The target was the aldehyde-activating protein from Pseudomonadota.

Target sequence: MSLSGRCGCGRVNFTINDVPLFTQACHCLDCQRTTGSAFVIHSVVAEADFEIEGSTSMNTIPTGSGAGCDLHFCTKCGTYLWCRYRYHQVPVIAVRVGTLDDTSAVRPQAHIFTRSKQLWFLLPDDVPAYEGACGREGVWPEASVRKYNALEPISQRS

Starting binder sequence: QEMSAEEIIAYVRRARSEGPVEPGQIESLMIDVRYALRQDPDLEEGRRLLRELKRALAEARRRKQQ

Co-folded model of the target and the binder:
Amino acid sequence: MSLSGRCGCGRVNFTINDVPLFTQACHCLDCQRTTGSAFVIHSVVAEADFEIEGSTSMNTIPTGSGAGCDLHFCTKCGTYLWCRYRYHQVPVIAVRVGTLDDTSAVRPQAHIFTRSKQLWFLLPDDVPAYEGACGREGVWPEASVRKYNALEPISQRS
Amino acid sequence: QEMSAEEIIAYVRRARSEGPVEPGQIESLMIDVRYALRQDPDLEEGRRLLRELKRALAEARRRKQQ
Repeated sequence: MSLSGRCGCGRVNFTINDVPLFTQACHCLDCQRTTGSAFVIHSVVAEADFEIEGSTSMNTIPTGSGAGCDLHFCTKCGTYLWCRYRYHQVPVIAVRVGTLDDTSAVRPQAHIFTRSKQLWFLLPDDVPAYEGACGREGVWPEASVRKYNALEPISQRS
Repeated sequence: QEMSAEEIIAYVRRARSEGPVEPGQIESLMIDVRYALRQDPDLEEGRRLLRELKRALAEARRRKQQ
């Protein structure tokens, strides 16, 4: 499976060359603030599967977890494309689903941090929901857990 | 309306009682405890729980390597 996406002005383009590990809708207040929306949909992707062309800039924000998150933007139009949550010890990124060329190509497999969900938004009945973070084992597809666990820790890649 | 730090800790304790043993499950509970401690850094119950989860995570990682 291959997915493509771009920033709003078209100067940054990317491809995801394999099935994302997991796609989730996050309702935490940090995600609401960084997107200006009720929630964000992220696809967690192995960094080796992510290819990007064009110039991006990076800004770091604190997160509620305290570990921080590196946000990546188009240098021209400022579209927020993907981020790296620093609590991951392996090379994965979170790609904003709204930047895909076909935004319906993936859908949330879970809703997380629903404890801060906007009350007017109704959760779908057929998707798991978690008041806080969700684990990987027993939540992500088994193949995704295996792929995540097989990734080389970031410190070994230096 | 966002949950209080104490409500988050209660949620984590309920989730923990269900027996998560895998590293990723323990990591997710630690994320939630850190959210609570950001709201109330002096909450001793949260600090204790985070220490317990750190030990559990280390043990779970050792078991997985065997």

All structures and changes in binding described here were predicted by computation, and none was measured.

## Variant 1: Y35W

In the starting design, which served as the first reference, Y35 on the binder's second helix lay against target G64 and F113. Given Y35W, predicted binding dropped. The variant could not be placed reliably on the target, so it was unclear whether the larger ring was hard to accommodate or the tyrosine hydroxyl was missed.

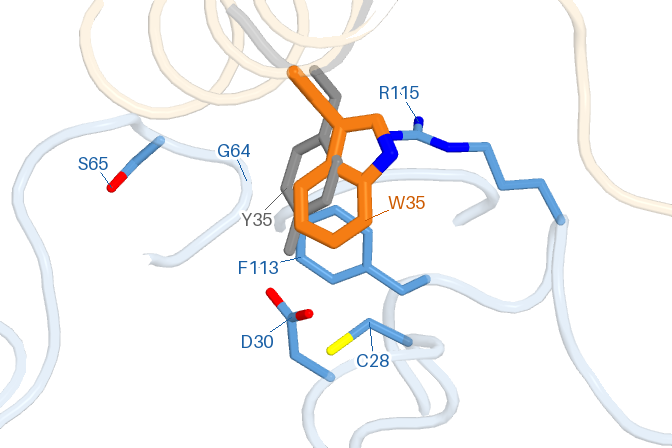
Y35W near target G64, S65 and F113, with the old side chain gray, the new one orange and target residues blue. These views use one predicted model apiece and draw its polar contacts as dashes; the text goes by what most predictions agree on, which may be fewer bonds.

## Variant 2: I8R + Y35R

Binder I8, on the first helix, rested against target R115, and binder Y35 against target G64 and F113. Following I8R + Y35R, predicted binding was reduced. No dependable complex emerged. Added positive charge near target R115 and the loss of hydrophobic surface were both plausible causes.

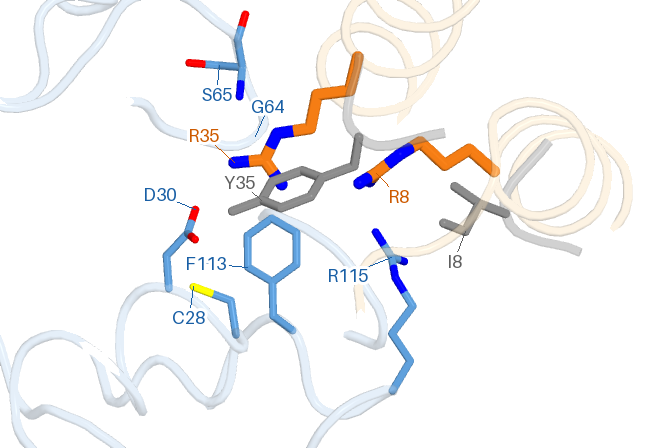
I8R + Y35R with target G64, F113 and R115.

## Variant 3: P23K + S28P + K64E

On the binder's second helix, P23 grazed target E137 and S28 sat against target A133 and C134; K64, on the third, brushed target N149. Versus the reference, P23K + S28P + K64E was predicted to bind better, and it became the new reference.

Binder P28 also reached target G135, K23 lightly touched target R136 and N149, and E64 made no lasting contact. Binder G24 gained a backbone hydrogen bond with target R136, while binder I31 lost contact with target A133. A closer fit along this target loop may have helped, but no single replacement could be credited.

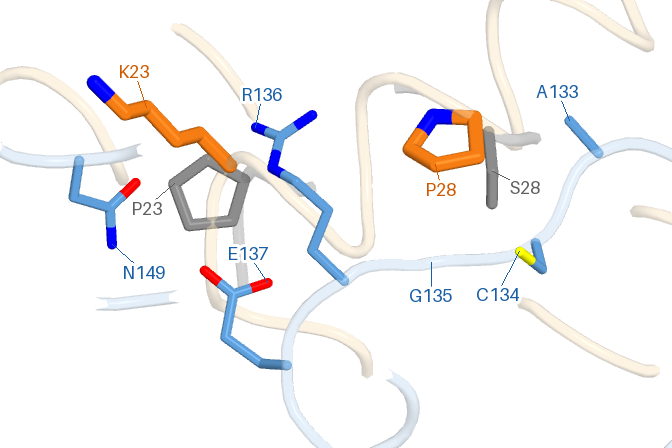
P23K + S28P beside target A133 through E137 and N149.

## Variant 4: Q1I + R14P

Binder Q1 skimmed target R115, S116 and L119, and R14, on the first helix, just reached target E131. Q1I + R14P made predicted binding much weaker, and the binder's placement became uncertain. Such light contacts hardly explained the loss. Proline lacks a backbone NH and may have disrupted the helix, though it was not tested alone.

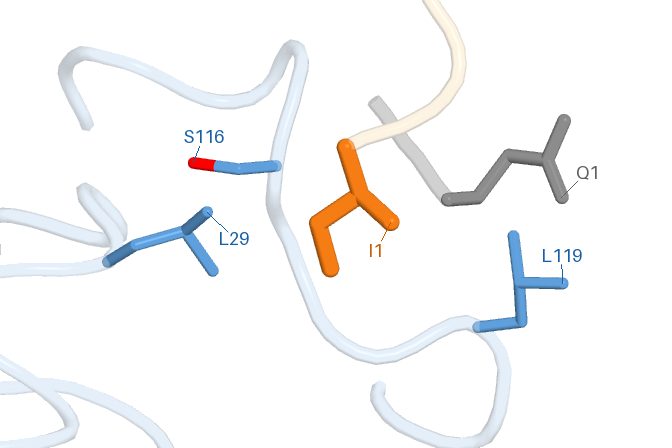
Q1I, overlaid on the reference pose, near target L29, S116 and L119.

## Variant 5: P28L + Y35W

Binder P28 fitted against target A133, C134 and G135, and binder Y35 against target G64. Given P28L + Y35W, predicted binding fell sharply, with no trustworthy arrangement of the complex. Leucine may have been too bulky for a position so close to the target loop, but tryptophan had already fared poorly alone and could have contributed.

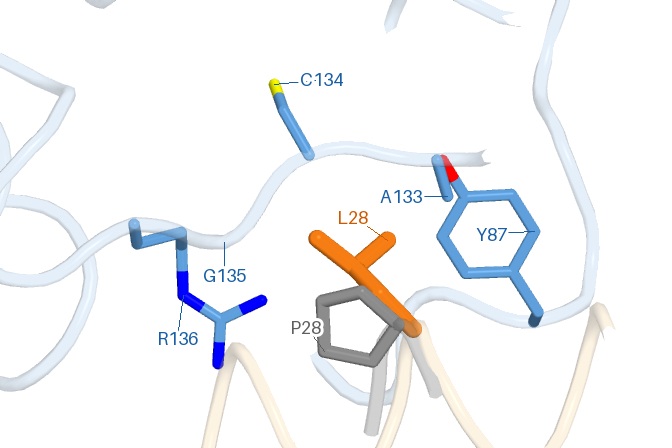
P28L, overlaid on the reference pose, beside target A133, C134 and G135.

## Variant 6: E27L + Y35L

Binder E27, on the second helix, formed a salt bridge with target R136, while binder Y35 contacted target G64. Following E27L + Y35L, predicted binding was greatly reduced. The new contacts could not be established. Leucine could supply neither the charge at 27 nor the flat ring at 35, and either loss might have mattered.

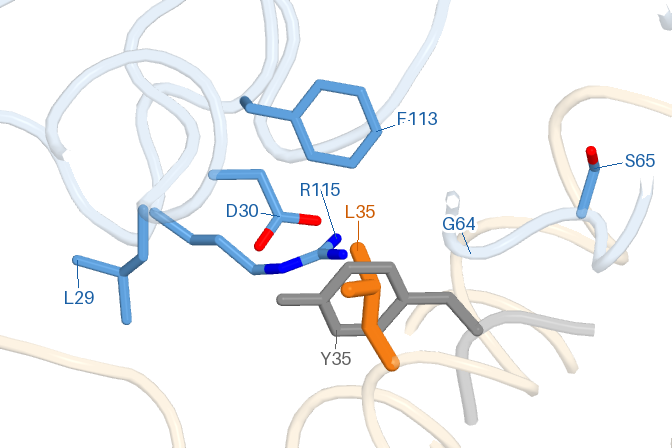
Y35L near target G64, S65 and F113.

## Variant 7: E27R

This replacement changed only binder E27, the salt-bridge partner of target R136. Versus the reference, E27R was predicted to bind far worse. Although no reliable structure resulted, the likely reason was simple: an attractive charge pair had given way to arginine facing arginine.

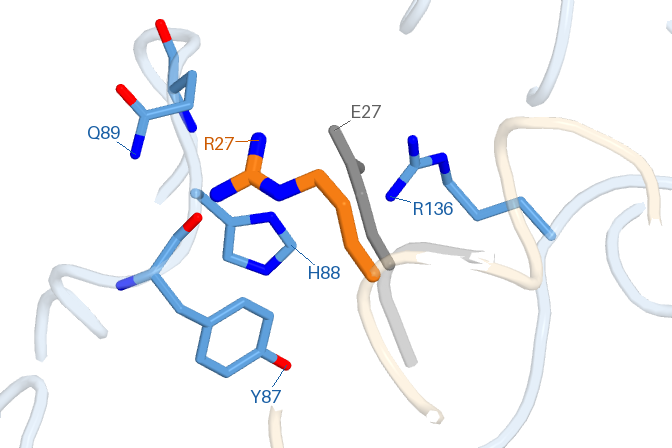
E27R, overlaid on the reference pose, near target Y87 and R136.

## Variant 8: Y11G + E27L + R38Y

Binder Y11, on the first helix, covered target E131 and G132, and binder E27 paired with target R136. Binder R38, on the second helix, hydrogen-bonded to the backbone of target G64 and lay along S65 and G66. Y11G + E27L + R38Y made predicted binding much weaker and left the docking unresolved. With a ring removed, a charge pair broken and position 38 reshaped, the loss could not be apportioned.

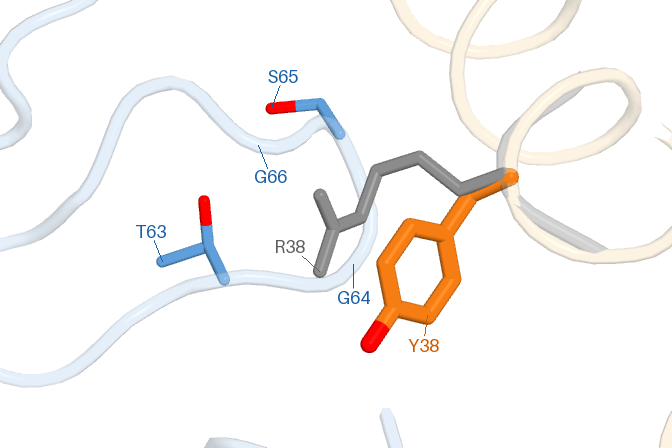
R38Y, overlaid on the reference pose, beside target T63 through G66.

## Variant 9: G24S

Binder G24, near the start of the second helix, hydrogen-bonded through its backbone to target R136 and E137. Given G24S, predicted binding dropped, and the complex was poorly defined. Glycine probably allowed a close backbone approach that even a small side chain hindered.

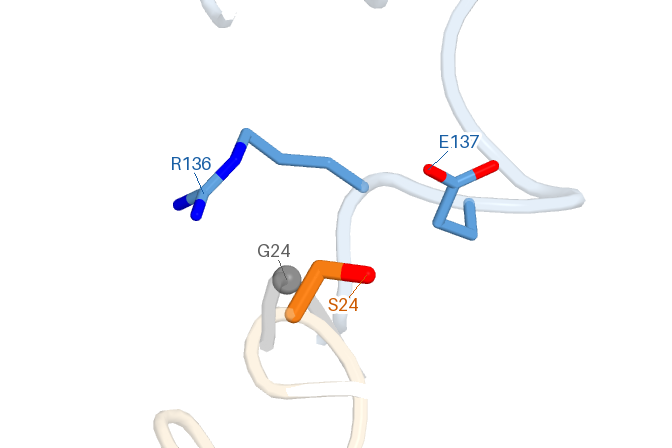
G24S beside target R136 and E137.

## Variant 10: E22Q

Binder E22, in the loop before the second helix, lay against target E137 despite their like charges. Following E22Q, predicted binding was essentially unaltered, and the reference stayed. Glutamine kept the contact without the repulsion, and binder I31 regained target A133. The charge clash apparently cost little, perhaps because water screened it.

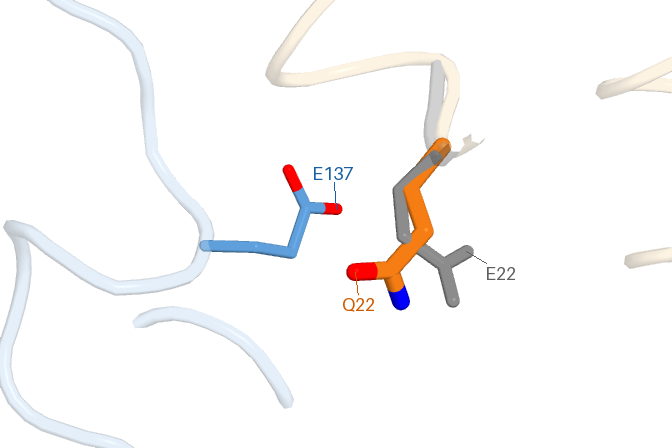
E22Q beside target E137.

## Variant 11: R38E

Binder R38 hydrogen-bonded to the backbone of target G64 and ran alongside S65 and G66. Versus the reference, R38E was predicted to bind far worse, with no credible placement on the target. A glutamate side chain cannot donate a hydrogen bond to a backbone carbonyl, and its negative charge may have suited this loop poorly.

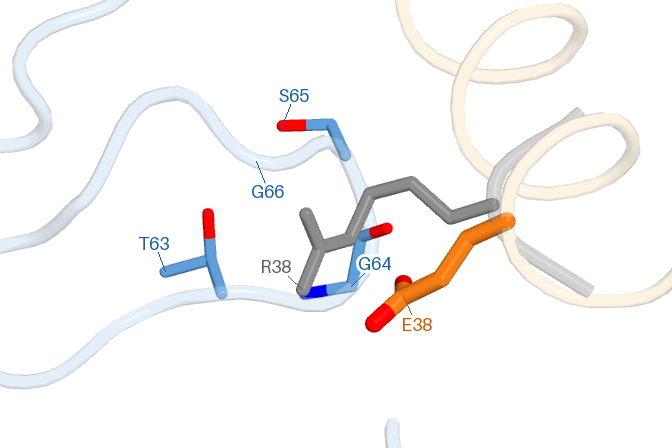
R38E, overlaid on the reference pose, beside target T63 through G66.

## Variant 12: P28A

Binder P28 sat within the second helix, against target A133, C134 and G135. P28A made predicted binding stronger, and this design became the reference. Alanine still met target A133 and C134, and binder I31 recovered its contact with target A133, although the bond between binder G24 and target R136 was lost. Alanine probably kept the snug fit while supporting the helix better than proline.

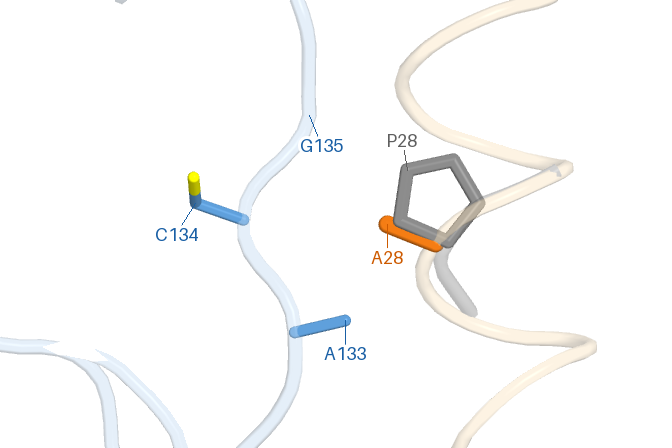
P28A beside target A133, C134 and G135.

## Variant 13: D32V + R34Q + Y35K

Binder D32, on the second helix, formed a salt bridge with target R115, touched G132 and hydrogen-bonded to the backbone of A133. Binder R34 contacted target S65, and binder Y35 met target G64 and F113. Given D32V + R34Q + Y35K, predicted binding fell steeply, and no convincing complex formed. Valine could not reproduce the aspartate's polar bonds, but losing the ring at 35 was also a plausible cause.

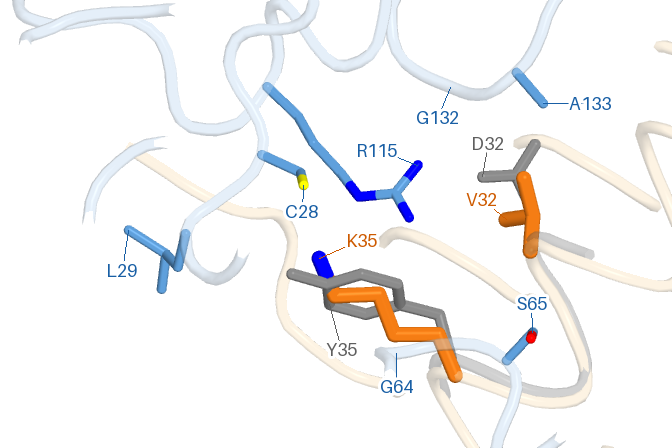
D32V + Y35K, overlaid on the reference pose, near target G64, R115, G132 and A133.

## Variant 14: Y11K + E27Q

Binder Y11 lay over target E131 and G132 and hydrogen-bonded to the G132 backbone, while binder E27 paired with target R136. Following Y11K + E27Q, predicted binding was greatly reduced.

The new contacts looked reasonable: binder K11 formed a salt bridge with target E131, Q27 hydrogen-bonded to target R136 and touched Y87, and I31 reached target F113. These apparently failed to make up for the tyrosine's contacts, the original charge pair, or both.

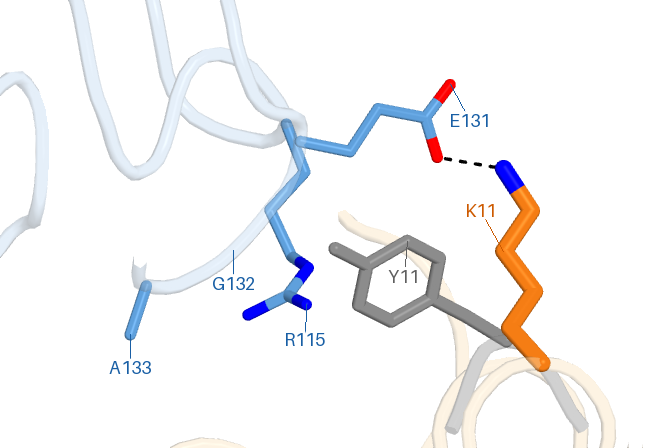
Y11K near target E131, G132 and A133.

## Variant 15: R34S

Binder R34, on the second helix, leaned on target S65. Versus the reference, R34S was predicted to bind about equally well, and it was not carried forward. Serine preserved the contact, suggesting that arginine's length and charge contributed little here.

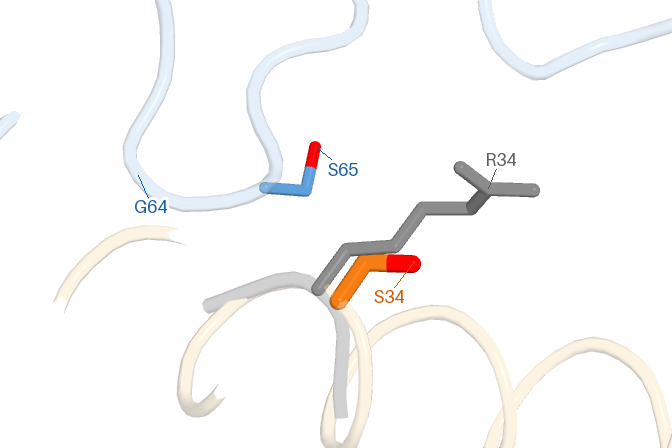
R34S beside target G64 and S65.

## Variant 16: E22F + E27L

Binder E22 sat against the like-charged target E137, and binder E27 formed its salt bridge with target R136. E22F + E27L made predicted binding much weaker. Binder F22 still contacted target E137, but L27 only grazed target R136, and binder E64 came near target E137, another like charge. The broken salt bridge was the likeliest cause, since every variant altering E27 had fared badly, although phenylalanine was not tested separately.

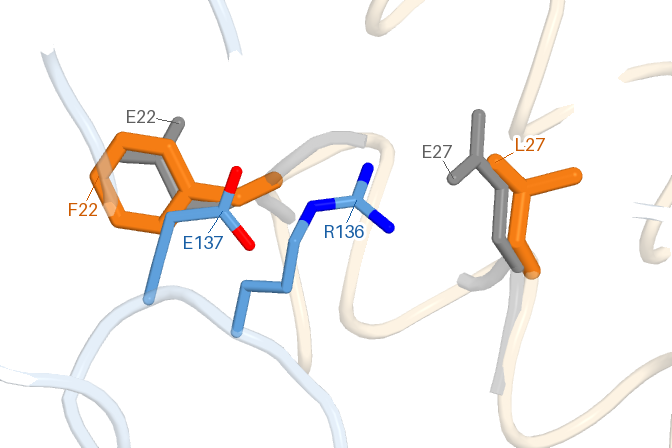
E22F + E27L beside target R136 and E137.

## Variant 17: Y35W

Binder Y35 contacted target G64 and F113 in a reference that now carried K23, A28 and E64. Given Y35W, predicted binding rose, and the variant became the reference. Tryptophan kept those contacts and extended to target C28 and S65, probably covering the patch more fully.

The same replacement had lowered predicted binding in variant 1, so its effect seemed to depend on the surrounding sequence. Binder A28 may have seated the helix more suitably, but the contacts did not settle this.

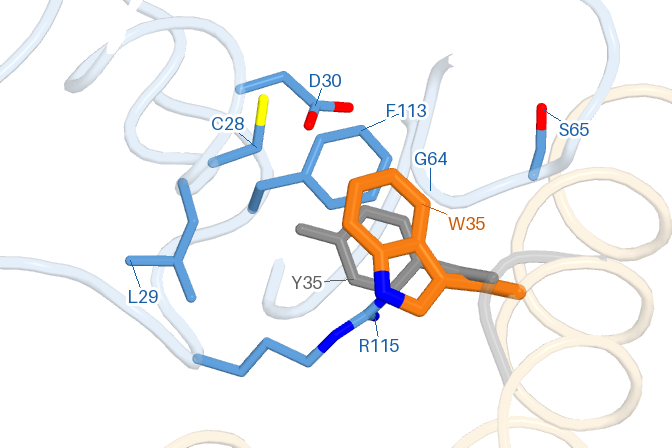
Y35W among target C28, G64, S65 and F113.

## Variant 18: R34N + R38T

Binder R34 touched target S65, while binder R38 now hydrogen-bonded to the backbone of target T63 and rested on G66. Following R34N + R38T, predicted binding was enhanced, giving a new reference. Binder N34 only brushed target G64 and S65, whereas T38 sat against target G64 and hydrogen-bonded to its backbone. A short hydrogen-bond donor may have served this loop with less loss of flexibility than arginine, though the replacements were not separated.

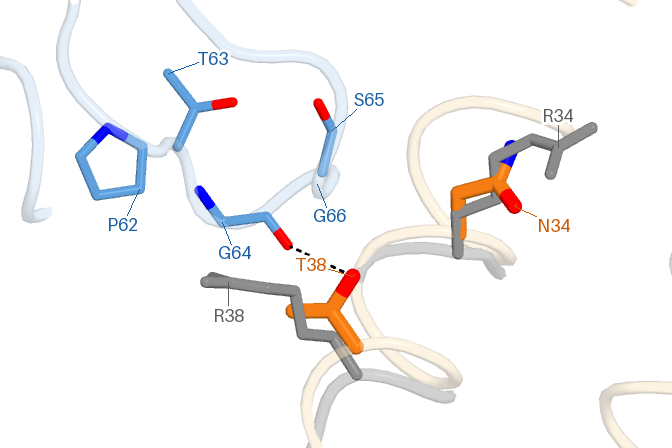
R34N + R38T beside target T63 through G66.

## Variant 19: K23P

Binder K23, at the start of the second helix, hydrogen-bonded to target N149. Versus the reference, K23P was predicted to bind about equally well, so lysine stayed. The restored proline lightly touched target R136 and E137, and binder E64 approached target E137. The lysine's bond seemed dispensable, or was perhaps offset by proline's suitability for the start of a helix.

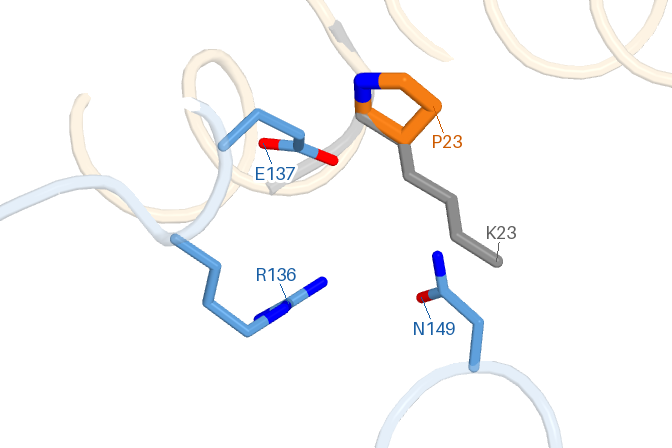
K23P near target R136, E137 and N149.

## What the predictions favored

The best design was variant 18, carrying P23K + S28A + R34N + Y35W + R38T + K64E. It had a well-defined modelled interface and was predicted to bind far better than the starting design.

Final binder sequence: QEMSAEEIIAYVRRARSEGPVEKGQIEALMIDVNWALTQDPDLEEGRRLLRELKRALAEARRREQQ

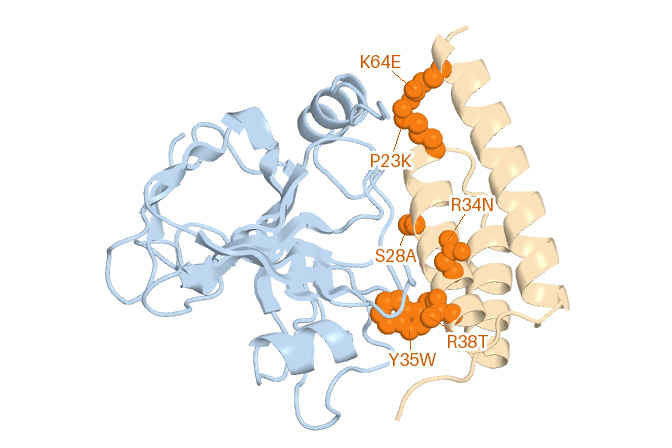
The final complex, with the target pale blue, the binder pale orange and side chains differing from the start as orange spheres.

The binder's second helix carried most of the interface. Along the target loop from E131 to E137, the predictions favored glycine at binder position 24, glutamate at 27 facing target R136, and a small side chain at 28, with alanine preferred over proline. Binder Y11 on target E131 and G132, and binder D32 bridging target R115 and the A133 backbone, also appeared worth keeping, although both were replaced only in combinations. Binder I31, against target Y87 and A133, was never varied.

At target C28, G64, S65 and F113, the predictions favored an aromatic ring at binder position 35, with tryptophan helping only in the later background. Position 38 suited a donor to the target backbone, either arginine or, alongside N34, threonine. Binder positions 22, 23 and 34 each tolerated a different side chain.

The predictions argued most directly against arginine at binder position 27, glutamate at 38 and serine at 24. On the weaker evidence of combined replacements, they also disfavored neutral residues at 27, bulk at 28, nonaromatic residues at 11 or 35, and proline within the first helix.